Editing a minibinder against a DUF5348 protein

The target was the DUF5348 domain-containing protein from Thermoanaerobacterium.

Target sequence: MEVINGFVKWNYETDRYNIGGYDLHSGDFVDLWDNWSLRWICGRVEFRDGRYVLLTIDKEIKEFSLNQKAKFYNI

Starting binder: SSPEQQRLQRQIRAVVAQIIKYGKQLKKQRAILAAARAGGDKDKARRAAAIVEGLFDILVKLVSQFHDLSEQYDAAQ

All structures and outcomes here were computed from models of the binding interface, not measured.

Round 1 paired F56K with V60A and produced far weaker predicted binding than the starting design, our initial reference. Both positions lay on the binder's second helix, where F56 had rested against target G27, F29 and R44, and V60 against target F29, C42, G43 and I57. The variant could not be placed reliably. Losing hydrophobic surface while bringing a lysine near target R44 was a plausible cause.

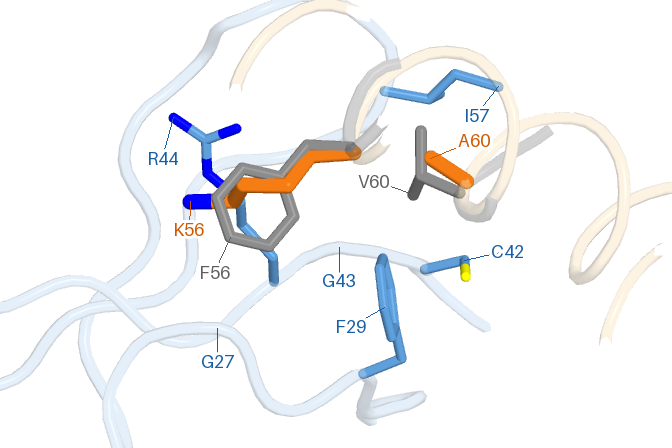
F56K and V60A laid onto the reference pose, with old side chains gray, new ones orange, and target residues including F29, C42 and R44 blue. In every panel, a dashed line is a polar contact in that particular model; the text counts only contacts that most of the models share.

In round 2, D57L made modelled binding much weaker. Binder D57, on the second helix, had formed a salt bridge with target K59, and with leucine there no convincing complex emerged. The acidic group probably mattered, since leucine cannot pair with a lysine's charge.

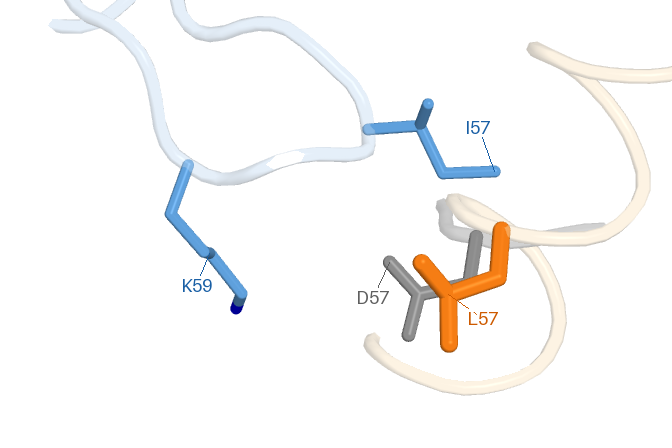
D57L beside target I57 and K59.

For round 3, the affinity of the F56Y and L59Y variant was estimated to be far below that of the reference. Both original side chains had leaned on target F29, and the variant had no dependable binding mode. Extra bulk or polarity may have disturbed that packing, though either tyrosine could have been responsible.

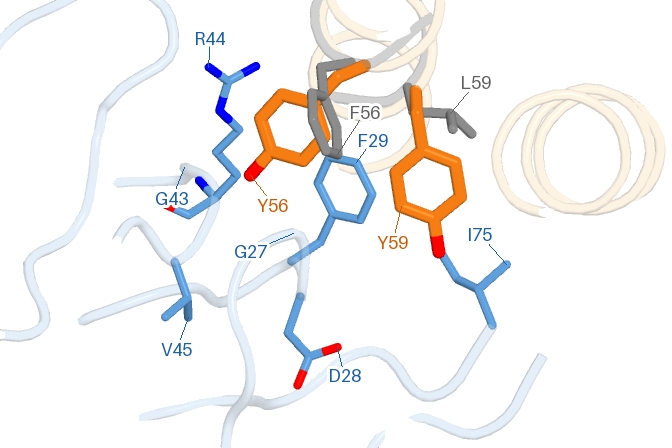
F56Y and L59Y laid onto the reference pose, near target G27, F29, R44 and I75.

Round 4 tried F56R, which came out far behind the reference in the predictions. The arginine still reached target G27 and R44 but no longer covered target F29. Binder D57 gained a salt bridge to target R44, while binder R30 lost its hydrogen bond to the backbone of target S26. A flexible cation seemed a poor substitute for a ring lying against another ring.

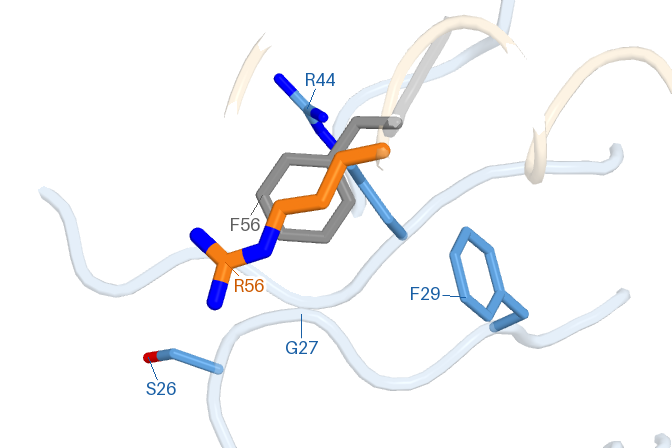
F56R with target S26, G27, F29 and R44.

With F56Y and H67M in round 5, the target was expected to be held more tightly, and this pair became the reference. Y56 preserved the phenylalanine's contacts with target G27, F29 and R44. Farther along the second helix, M67 gave up the histidine's hydrogen bond to target D31 but stayed against target W40. Methionine may have fitted that indole well, although neither edit was isolated. Tolerance of Y56 here also pointed toward L59Y as the trouble in round 3.

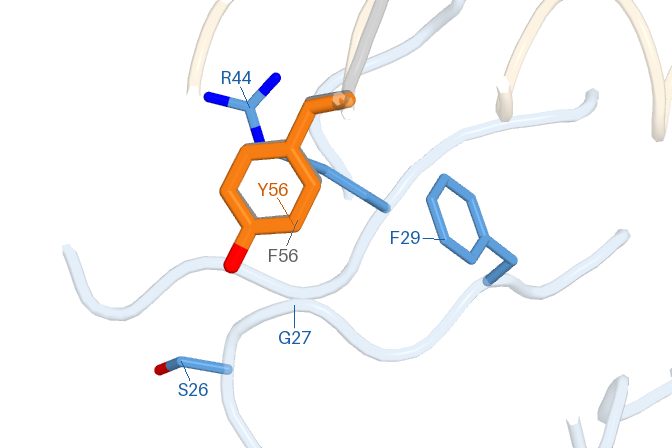
F56Y with target S26, G27, F29 and R44.

In round 6, Y56H with V60L appeared to compromise computed binding severely. H56 kept target R44 but let go of target G27 and F29, whereas L60 touched the same residues as the valine. Among other shifts, binder L26 left target F29 and binder R30 lost its backbone hydrogen bond. The smaller, more polar ring may have uncovered the patch, or the longer leucine may have propped the helix away.

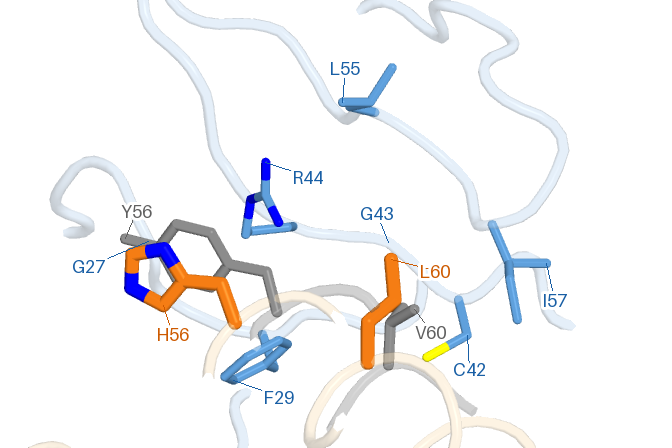
Y56H and V60L among target G27, F29, C42, R44 and I57.

What S64A produced in round 7 was essentially unaltered predicted binding, so the serine stayed. Either side chain at this second-helix position sat against target C42, suggesting that the hydroxyl contributed little.

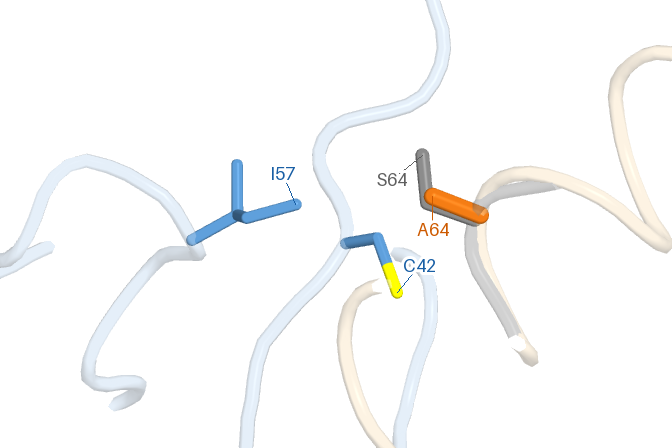
S64A beside target C42 and I57.

In round 8, M67N made modelled binding stronger and was carried forward. The asparagine remained against target W40 and added a hydrogen bond to target K71, which also formed a new salt bridge with binder E71. A compact amide apparently suited this partly polar edge better than methionine, accepting a bond from the lysine without abandoning the tryptophan.

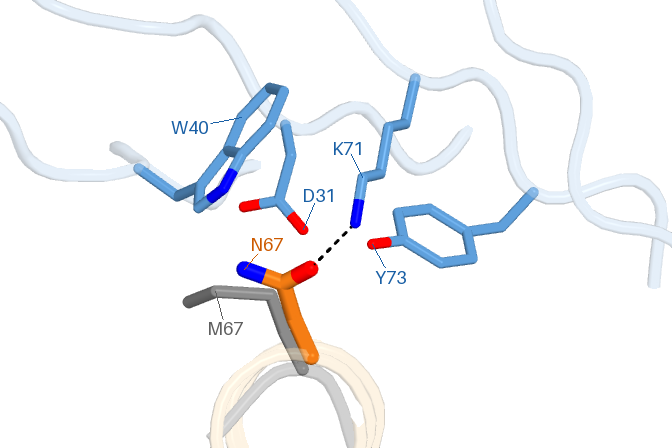
M67N with target D31, W40, K71 and Y73.

Round 9 combined Y56R and S64E, and the estimated affinity fell far below the reference's. No trustworthy pose remained to inspect. The edits put charges where the tyrosine had covered target G27, F29 and R44 and the serine had met target C42. Given round 4, the arginine alone might have sufficed, leaving the glutamate's effect unknown.

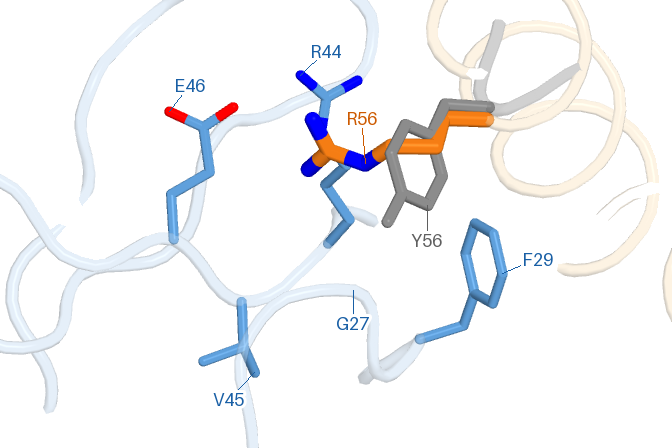
Y56R laid onto the reference pose, near target G27, F29, R44 and E46.

V16M and L59F, in round 10, were predicted to come out well behind the reference. Binder V16, on the first helix, had only grazed target M1, while binder L59 had lain against target F29. The variant's placement was uncertain. As in round 3, a ring at binder position 59 may have been too bulky, but both rounds included another edit.

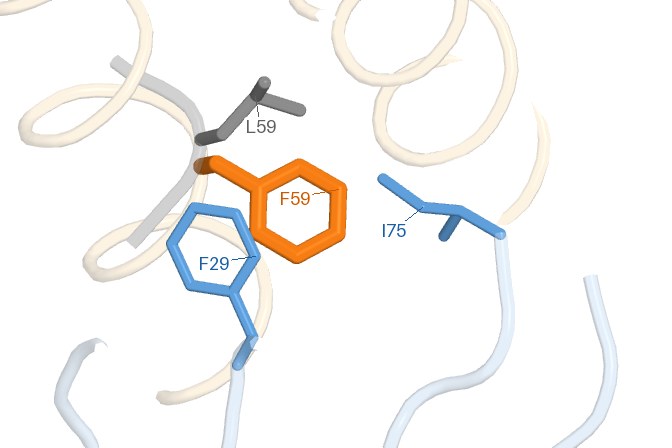
L59F beside target F29 and I75.

With L59M and V63A in round 11, the expected hold on the target was much weaker. M59 still met target F29, but A63, a helical turn away, kept only target Y73 and lost the valine's contacts with target F29 and C42. Binder K27 also lost its hydrogen bond to the backbone of target I75, and binder E71 traded its salt bridge for a hydrogen bond to target W40. A hollow left by the alanine seemed a likely cause, though the methionine could have contributed.

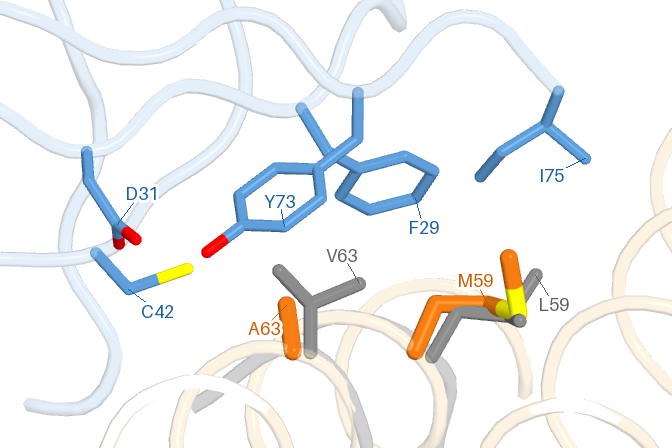
L59M and V63A with target F29, C42, Y73 and I75.

Round 12's edit, R46A, appeared neutral in the calculations and was not kept. Neither arginine nor alanine at this second-helix position made lasting contact with the target, which fitted the result.

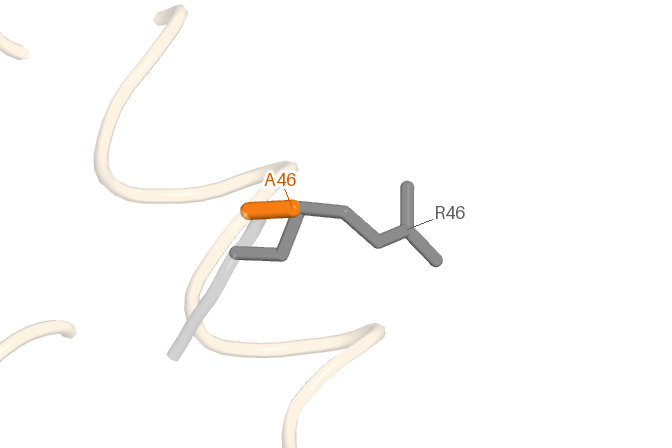
R46A on the binder, with no target residue near enough to draw.

In round 13, G23S, K27V and D57W together produced far weaker predicted binding. On the first helix, S23 merely brushed target I75, as the glycine had, and V27 lost the lysine's hydrogen bond to that residue's backbone. Binder W57 spread over target R44, L55, I57 and K59 at the cost of the salt bridge, and binder L26 came off target F29. Read alongside D57L, this suggested that hydrophobic contact could not replace the charge pair, although the other edits may have shared the blame.

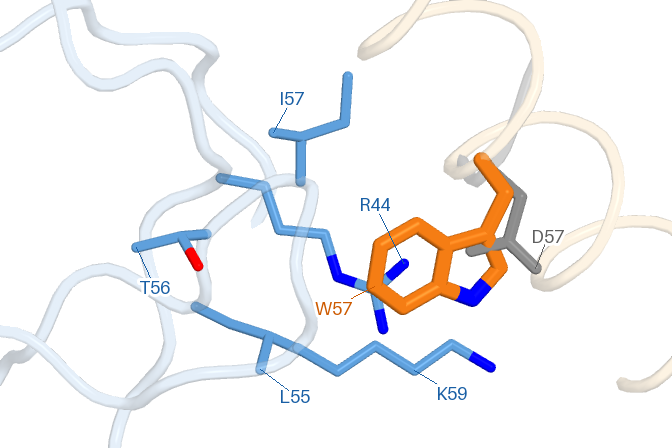
D57W with target R44, L55, I57 and K59.

R13D, in round 14, made no appreciable difference to modelled binding, and the reference stood. This first-helix position did not consistently engage the target with either side chain, presumably why reversing its charge was tolerated.

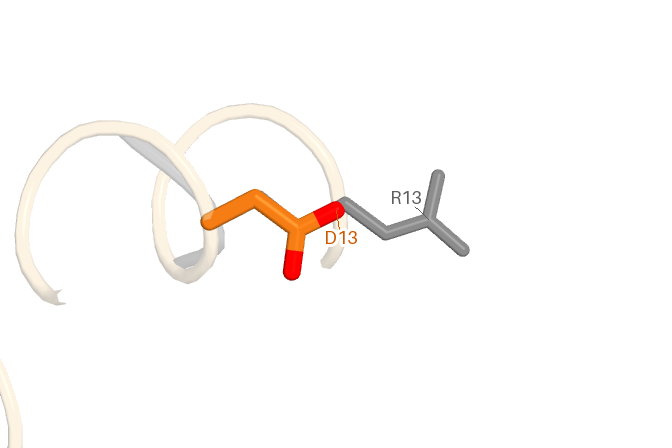
R13D on the binder, with no target residue close enough to show.

Round 15 brought A14P, K61N and Y73R, and this variant's affinity was estimated to be higher, making it the new reference. On the second helix, N61 settled against target I57, which the lysine had only skimmed in the previous reference. Binder positions 14 and 73 had no stable target contact before or after. Elsewhere, binder N67 gained packing against target K71 and a hydrogen bond to target Y73, and binder E71 a hydrogen bond to target W40. The helices may have seated slightly differently, but the contacts did not reveal which edit was responsible.

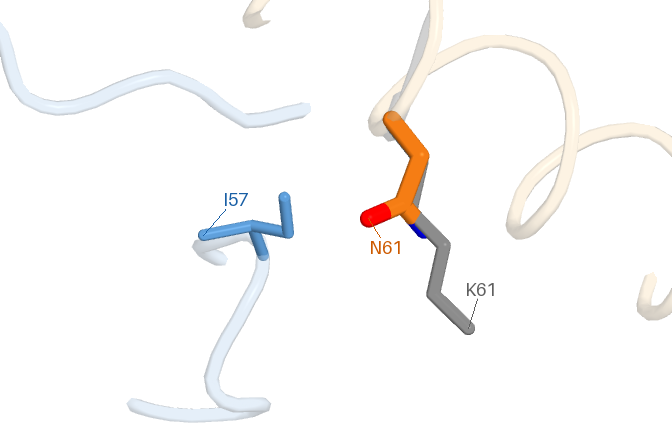
K61N beside target I57.

In round 16, Y56Q with N67H was predicted to fall far behind the reference. Q56 hydrogen-bonded to target R44 but lost target G27 and F29. H67 bonded to target D31 in place of the asparagine's bonds to target K71 and Y73, and binder R30 moved its backbone bond from target S26 to G27. The new polar contacts apparently did not make up for the missing tyrosine ring and asparagine network.

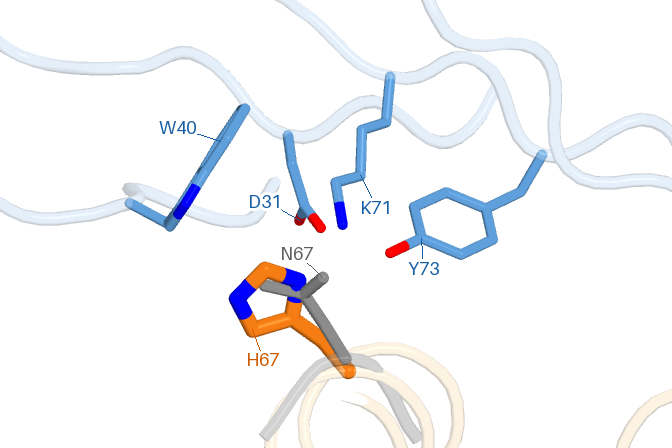
N67H with target D31, W40, K71 and Y73.

The best design overall came from round 15 and carried A14P, F56Y, K61N, H67N and Y73R relative to the start. Its predicted binding was far better than the starting design's, and its interface was modelled with confidence.

Final binder: SSPEQQRLQRQIRPVVAQIIKYGKQLKKQRAILAAARAGGDKDKARRAAAIVEGLYDILVNLVSQFNDLSEQRDAAQ

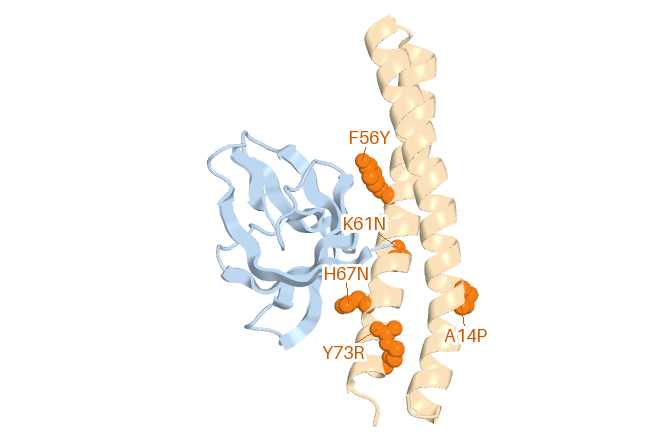
The whole final complex, with the target pale blue, the binder pale orange, and side chains that differ from the start as orange spheres.

The predictions favored a second helix fitted closely over the target's strands around F29 and C42. Binder position 56 wanted phenylalanine or tyrosine, spanning target G27, F29 and R44, followed by the medium-sized aliphatic side chains of L59, V60 and V63, with serine or alanine at 64. Binder L26 also covered target F29, and binder I19 and F66 gathered around target M1, though these were never varied. Around that core, the models preferred an aspartate at binder 57 facing target K59, and an asparagine at binder 67 against target W40, K71 and Y73, supported by binder E71. Binder N61 fitted against target I57, but its benefit was never isolated.

The changes the predictions argued against were charged or smaller polar residues at binder 56 and hydrophobic replacements for binder D57. Rings at binder 59 and resizing the valines at 60 and 63 also looked unfavorable, with less certainty, because they only ever came with other edits.